The target is vitellogenin-1 (vit-1) from Caenorhabditis elegans.

Target sequence: SVCKVQKNQIRTFDDVLYNTPLTTCYSLIAKDCSEEPTFAVLSKKTEKNSEEMIIKVIRGEQEIVAQLQNEEIRVKVDGKKILSEDYSAHQIERLGESDIVIELPEGEVRFDGYTIKTQLPSYSRKNQLCGLCGNNDDESTNEFYTSDNTETKDIEEFHRSYLLKNEECE

Starting antibody Fv, numbered sequentially along each chain: VH: EVQLVQSGAEVKKPGSSVKVSCKASGGTFIDYAISWVRQAPGQGLEWMGVIIPIFGKANYAQKFQGRVTITADESTSTAYMELSSLRSEDTAVYYCARGPSYRTTFDYWGQGTLVTVSS VL: NFMLTQPHSVSESPGKTVTISCTRSSGSIASNFVQWYQQRPGSAPTTVIYEDYQRPSGVPDRFSGSIDSSSNSASLTISGLKTEDEADYYCQSYDSSNHYWVFGGGTKLTVL

Backbone model:
Amino acid sequence: SVCKVQKNQIRTFDDVLYNTPLTTCYSLIAKDCSEEPTFAVLSKKTEKNSEEMIIKVIRGEQEIVAQLQNEEIRVKVDGKKILSEDYSAHQIERLGESDIVIELPEGEVRFDGYTIKTQLPSYSRKNQLCGLCGNNDDESTNEFYTSDNTETKDIEEFHRSYLLKNEECE
Amino acid sequence: EVQLVQSGAEVKKPGSSVKVSCKASGGTFIDYAISWVRQAPGQGLEWMGVIIPIFGKANYAQKFQGRVTITADESTSTAYMELSSLRSEDTAVYYCARGPSYRTTFDYWGQGTLVTVSS
Amino acid sequence: NFMLTQPHSVSESPGKTVTISCTRSSGSIASNFVQWYQQRPGSAPTTVIYEDYQRPSGVPDRFSGSIDSSSNSASLTISGLKTEDEADYYCQSYDSSNHYWVFGGGTKLTVL
């Protein structure tokens, strides 16, 4: 299953397509919401009207932040800039000047500054995923569960429940 | 402002194909999906399928699977719907429609293209 | 997959209020947003309500949408009815299970 985020659009793991504009605040894209979480993927826009994103991947106790700068992907691991020759030591693969893959425990995230593709096995954590990418249950009728597990048909309410709002973003 | 301008009316024989164009102007073509909806004379609206440019993929209603092809040309901001193996029941006005939410909403409609299938 | 059922026709006098229903056959009406389209004779449809109750710019506030989960239906309400409101009205929702858009059968509104 693949979840794709690009240009204010999300196609979920269950193949549901909706238009939810990201903001300059981080939003939860996909997370292992089991009793022992192993990863989380978050994203925000670099600027209010930009299609360019910043991605944050939490993997175990490690935080990976990546963004496109001057047409080259810049990666920080736990706040420290990592050069491309060190990517493999952090389970990151460079596929091109602006295109990387970040390994997850049971999948991967591909990112090029404008598109986030989160790929997980189809059997992975059925009904135990949460976020804007949905719960990966092979049912498109129940994709919109808020962060407190309440079903909604309101896209804005759904998005707001995964928004990490603070005073430095809007 | 966004406009969707469709190609002109066509008269076709049974068994042939028709290709209807939908040119978008105003706004950004690739940022949204273009759906095709038809309406037989005196009948209601029937969704046929959608092209989803951001994923590079078209999806079709089951009824038309195998007979309809929906494509897009980004360089000309034009979407196309081709319906093959035409029957008299395919006589209808064919509309393209665009929406800000791919899931449920159409906010702009083309003017419609009458396709008449007669023997 | 589900169907959306609308009355075939409704009529009412100018200045009065009319309500057009849209009943979903299986699954919850609340699972997906409902849109309403107006189509005058010889014209393409236009949107009068999107996402259950929102009005596009230019649509008068006498048009309103609502959802009734107990009857599993959506409604379009037109108050202060005018002769220009005479048209066909279609509800529409998304069938997430089968990945396609469903239209209601349409309702002809006559203003007498």

All structures and outcomes here come from computed predictions of the interface, and none from measurement.

The first mutant, H:I52Q/H:F55D, leaves predicted binding unchanged and poor. (H: and L: mark the antibody's heavy and light chains; target residues have no prefix.) Two hydrophobic side chains in CDR-H2 become an amide and an acid. Neither the starting design nor the mutant can be placed reliably on the target, so there are no contacts to compare. The starting design remains the parent, the best design so far, on which the next mutant is built.

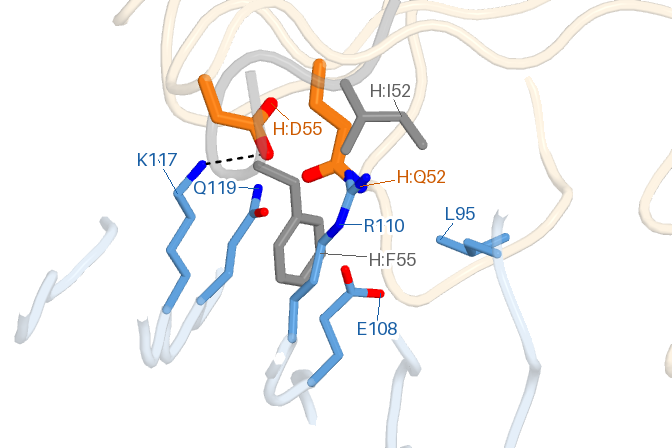
H:I52Q and H:F55D near target L95, E108, R110, K117 and Q119, with the parent overlaid on the mutant's pose, old side chains in gray, new ones in orange and target residues in blue. Only one of the repeated predictions is pictured each time, with dashes for its possible hydrogen bonds; the text goes by what most predictions agree on, which may be fewer bonds.

H:R103V/L:A30D is an equally poor predicted binder. It removes a positive charge from CDR-H3 and adds a negative one to CDR-L1. The more acidic antibody still has no well-defined position on the target, and both mutations are dropped.

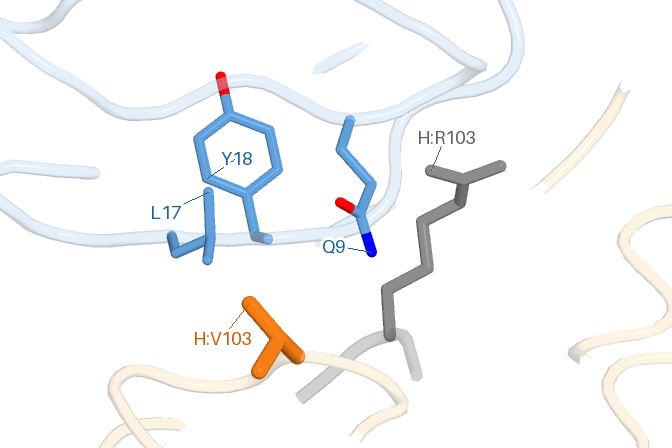
H:R103V with target Q9, L17 and Y18, the parent overlaid on the mutant's pose.

With H:T28I/H:I30S/H:D31T, predicted binding is again no different, although this mutant does become the parent. CDR-H1 gains an isoleucine at H:28, trades another for a small serine at H:30, and loses the charge at H:31. Placement remains uncertain, so no contact can be assigned to any of them.

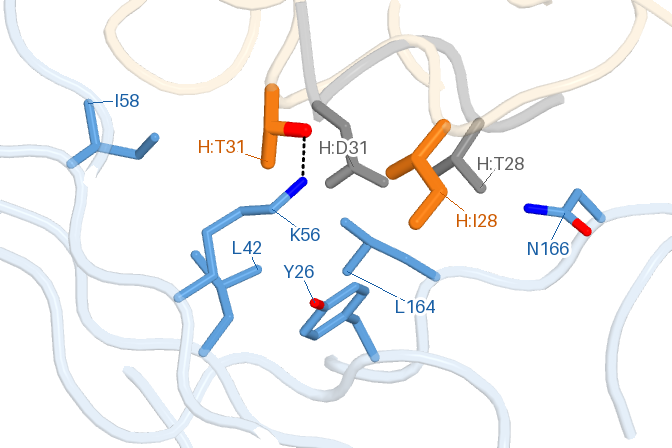
H:T28I and H:D31T with target Y26, L42, K56, I58, L164 and N166, the parent overlaid on the mutant's pose.

H:T31I/H:T105A raises predicted affinity sharply. The antibody now adopts a defined pose, with H:I31 of CDR-H1 lying against target Y26, while H:A105 in CDR-H3 makes no consistent contact. Replacing threonine with a larger, wholly nonpolar side chain suits an aromatic neighbor. That makes H:T31I the likelier cause, though the two mutations arrive together. Both are carried forward.

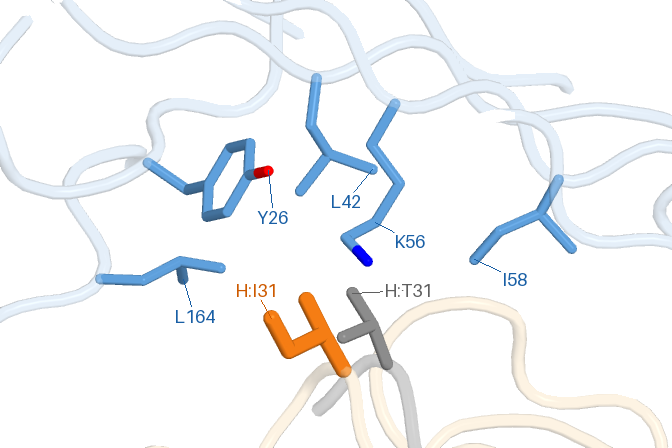
H:T31I with target Y26, L42, K56, I58 and L164.

H:G27N/H:I54M/H:R103S is a far poorer predicted binder, and its pose becomes uncertain. In the parent, H:G27 only grazes N166. H:I54 sits against L28 and L164 and hydrogen-bonds through its backbone to K31, while H:R103 forms a salt bridge with E61 and touches D78. Serine cannot keep that charge pairing, and flexible methionine may fit the leucines less well than branched isoleucine. The blame cannot be divided among the three mutations, and the parent stays.

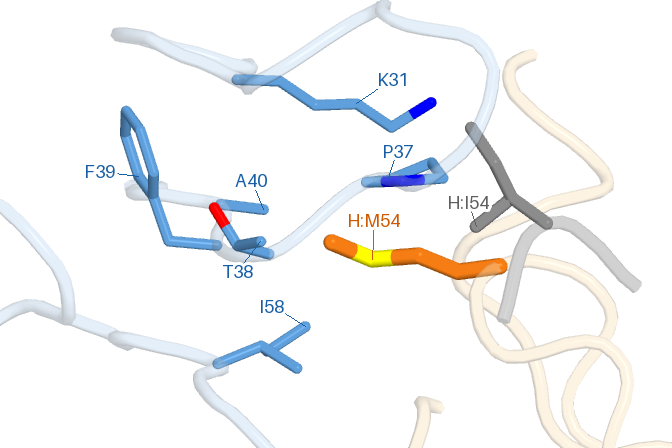
H:I54M with target K31, P37, T38, F39, A40 and I58, the parent overlaid on the mutant's pose.

H:I28T/H:Y32H/H:A105T outperforms the parent in silico. Where H:I28 simply rests against N166, the restored threonine hydrogen-bonds to it and also touches L164. A hydroxyl is a natural partner for an amide, which may account for part of the gain. Neither H:32 nor H:105 holds a consistent contact before or after, but CDR-H2 gains packing, with H:I52 against I58 and H:F55 against A40. This mutant becomes the parent, and shows that the pose does not require alanine at H:105.

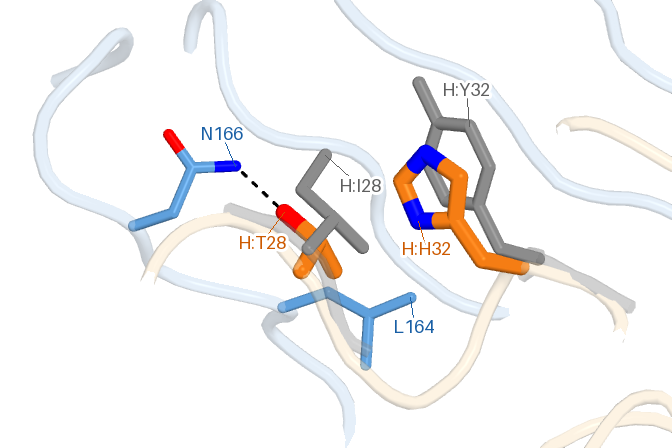
H:I28T and H:Y32H with target L164 and N166.

For H:S30R/H:I31N/H:H32Y, predicted affinity falls steeply. The parent sets H:S30 against L164 and H:I31 against Y26, whereas the mutant has no dependable pose. A long, charged arginine and a polar asparagine both seem ill suited to these largely nonpolar partners. Tyrosine at H:32 is less suspect, since an earlier parent docks with it. None of the three is kept.

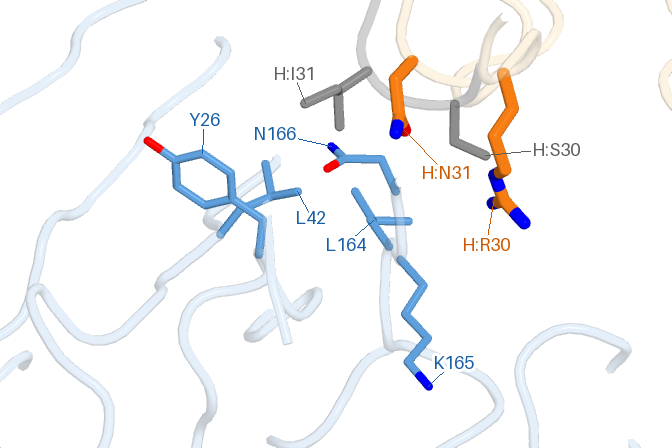
H:S30R and H:I31N with target Y26, L42, L164, K165 and N166.

H:I31N/H:H32Y/H:P100V also underperforms by a wide margin in silico. The defined pose disappears even with H:S30 intact. Two mutants now share the loss of the isoleucine that meets Y26, which suggests that this contact matters, but neither isolates it. H:P100 only brushes E63, yet replacing a proline could also alter the shape of CDR-H3. The parent is retained.

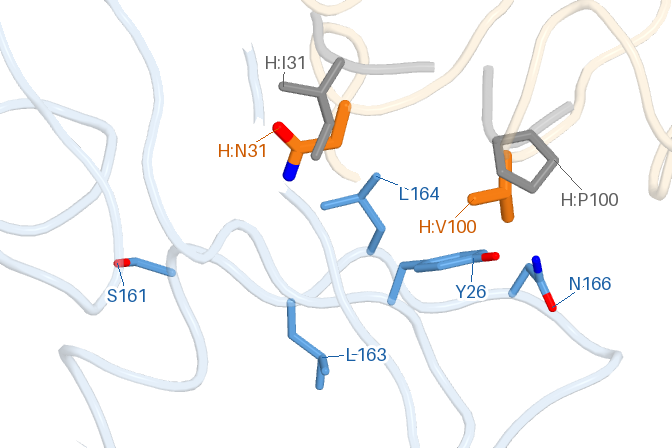
H:I31N and H:P100V with target Y26, S161, L163, L164 and N166, the parent overlaid on the mutant's pose.

With H:G99S/H:S101N/L:H99R, predicted binding is improved. In CDR-L3, L:H99 touches E61 and hydrogen-bonds to it; the arginine keeps the packing, forms a salt bridge with E61 and hydrogen-bonds to the backbone of G60. In CDR-H3, H:N101 keeps the serine's contact with E63 and extends to D78, while H:99 makes no consistent contact as either glycine or serine. A cation and a longer polar side chain plausibly suit this acidic patch.

Nearby, H:Y102 gains contacts with I58 and Q62. E61 loses its hydrogen bond with H:N59 and its salt bridge with H:R103, so it effectively changes partners, and H:F55 leaves A40. The gain belongs to the three mutations as a set, and all enter the parent.

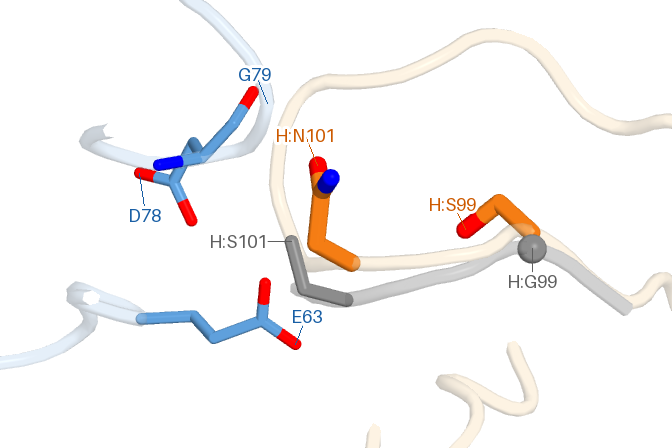
H:G99S and H:S101N with target E63, D78 and G79.

The single mutation H:S30F greatly reduces predicted binding. Serine fits against L164, but with phenylalanine the antibody can no longer be placed with confidence. An aromatic ring might seem a good match for leucine, so the likely problem is space. That reading also fits the earlier mutant with arginine here. H:S30 stays.

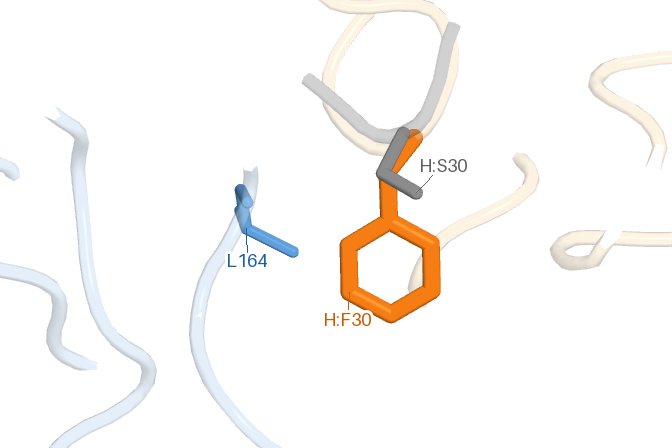
H:S30F with target L164.

H:I52R/L:S96R is a much poorer predicted binder and is discarded. In the parent, H:I52 makes a hydrophobic contact with I58, and L:S96 in CDR-L3 has no regular partner on the target. The mutant lacks a reliable pose. It is tempting to blame the charge placed beside I58, but the contacts cannot tell us whether one arginine or the pair is responsible.

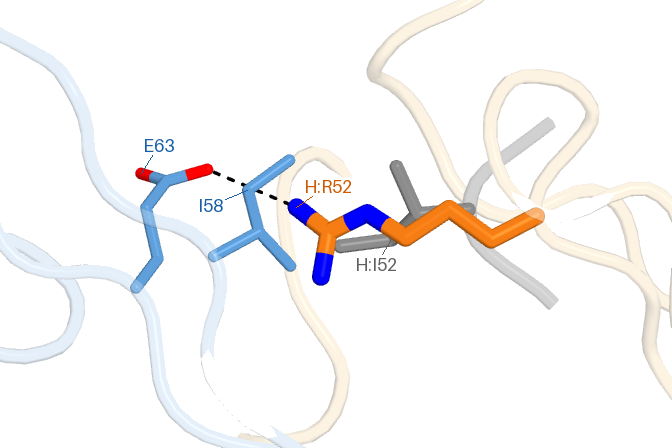
H:I52R with target I58 and E63.

In H:T28Y/H:I31L, predicted affinity is lower. The tyrosine gives up threonine's hydrogen bond to N166, bonds instead to the backbone of Y26, and lies against Y26, L164 and N166. H:L31 meets L42, K56 and L164 in place of Y26.

The changes spread: H:K57 gains a hydrogen bond to the E35 backbone and a salt bridge with E36, and the H:S75 backbone bonds to K165. Meanwhile H:I52 leaves I58, H:I54 leaves L28, and H:F55 loses its backbone hydrogen bond to K31. The new contacts apparently do not make up for the old ones, and the parent stands.

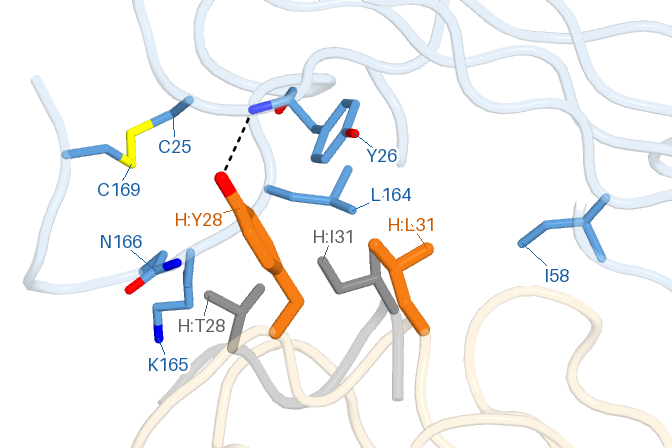
H:T28Y and H:I31L with target C25, Y26, I58, L164, K165, N166 and C169.

H:T28Y/H:A33V/H:I52R performs about as well as the parent in silico and is not adopted. H:Y28 makes the same contacts as in the previous mutant, and the backbones of H:G26 and H:G27 gain hydrogen bonds to E167 and N166, respectively. H:I31 shifts from Y26 to L42, H:S30 leaves L164, and H:I54 leaves L28. H:33 has no consistent contact as alanine or valine.

Notably, H:R52 still lies against I58, perhaps through the aliphatic part of its side chain. Arginine is therefore tolerated here in this setting, and the drop with H:I52R/L:S96R may reflect the light-chain mutation or the different surrounding residues.

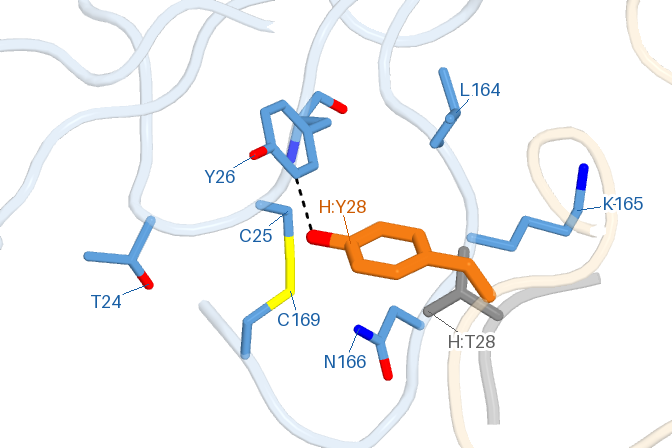
H:T28Y in the triple mutant, with target T24, C25, Y26, L164, K165, N166 and C169.

H:T28Y alone leaves predicted binding essentially unchanged. Tyrosine again trades the N166 hydrogen bond for one to the Y26 backbone and spreads over Y26, L164 and N166. The H:G26 backbone bonds to E167, H:I31 moves from Y26 to L42 and K56, and H:I52 and H:I54 lose I58 and L28, respectively. Gains and losses seem to cancel, so the parent keeps threonine. Because tyrosine by itself is neutral, the decline with H:T28Y/H:I31L points to the leucine, at least alongside H:Y28.

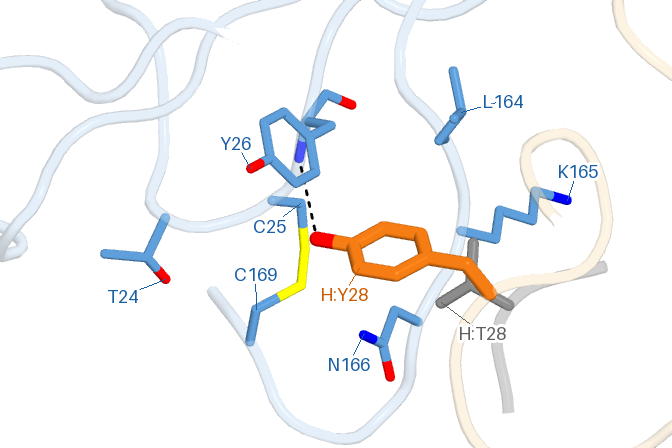
H:T28Y alone, with target T24, C25, Y26, L164, K165, N166 and C169.

The best design overall is thus the parent established by H:G99S/H:S101N/L:H99R. It differs from the start by H:I30S/H:D31I/H:Y32H/H:G99S/H:S101N/L:H99R, and is a far better predicted binder with a confidently modelled interface.

Final sequence: VH: EVQLVQSGAEVKKPGSSVKVSCKASGGTFSIHAISWVRQAPGQGLEWMGVIIPIFGKANYAQKFQGRVTITADESTSTAYMELSSLRSEDTAVYYCARSPNYRTTFDYWGQGTLVTVSS VL: NFMLTQPHSVSESPGKTVTISCTRSSGSIASNFVQWYQQRPGSAPTTVIYEDYQRPSGVPDRFSGSIDSSSNSASLTISGLKTEDEADYYCQSYDSSNRYWVFGGGTKLTVL

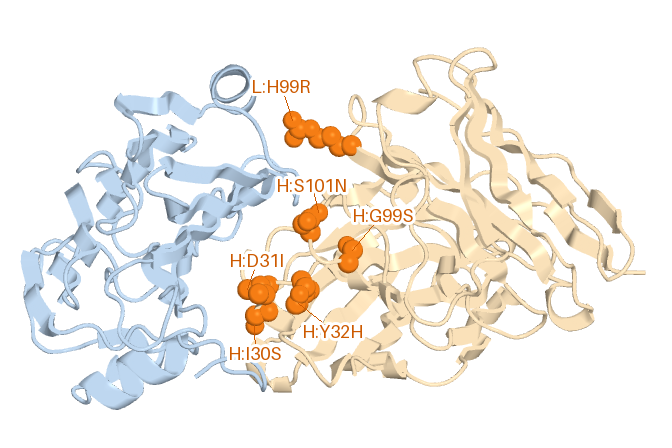
The whole final complex, with the target in pale blue, the antibody in pale orange and side chains that differ from the start as orange spheres.

The predictions favor a binder that engages three parts of this target. Around Y26, L164 and N166, they favor isoleucine at H:31, a small residue such as serine at H:30, and a hydrogen-bonding side chain at H:28, where threonine and tyrosine do about equally well. On the largely nonpolar surface nearby, the best model sets H:I54 against L28 and L42, H:F55 against P37, T38, F39 and I58, and H:I52 against I58, with backbone hydrogen bonds from H:I54 and H:F55 to K31. At the acidic patch of E61, E63 and D78, the predictions favor cationic and polar side chains: L:R99 pairs with E61, supported by H:N59, H:N101, H:Y102 and H:R103.

The clearest thing to avoid is bulk at H:30. Asparagine or leucine at H:31, methionine at H:54, serine at H:103 and arginine at L:96 also appear in poorer predicted binders, though only in combination with other mutations. Extra contacts in CDR-H1 bring no predicted benefit when they come at the expense of packing in CDR-H2.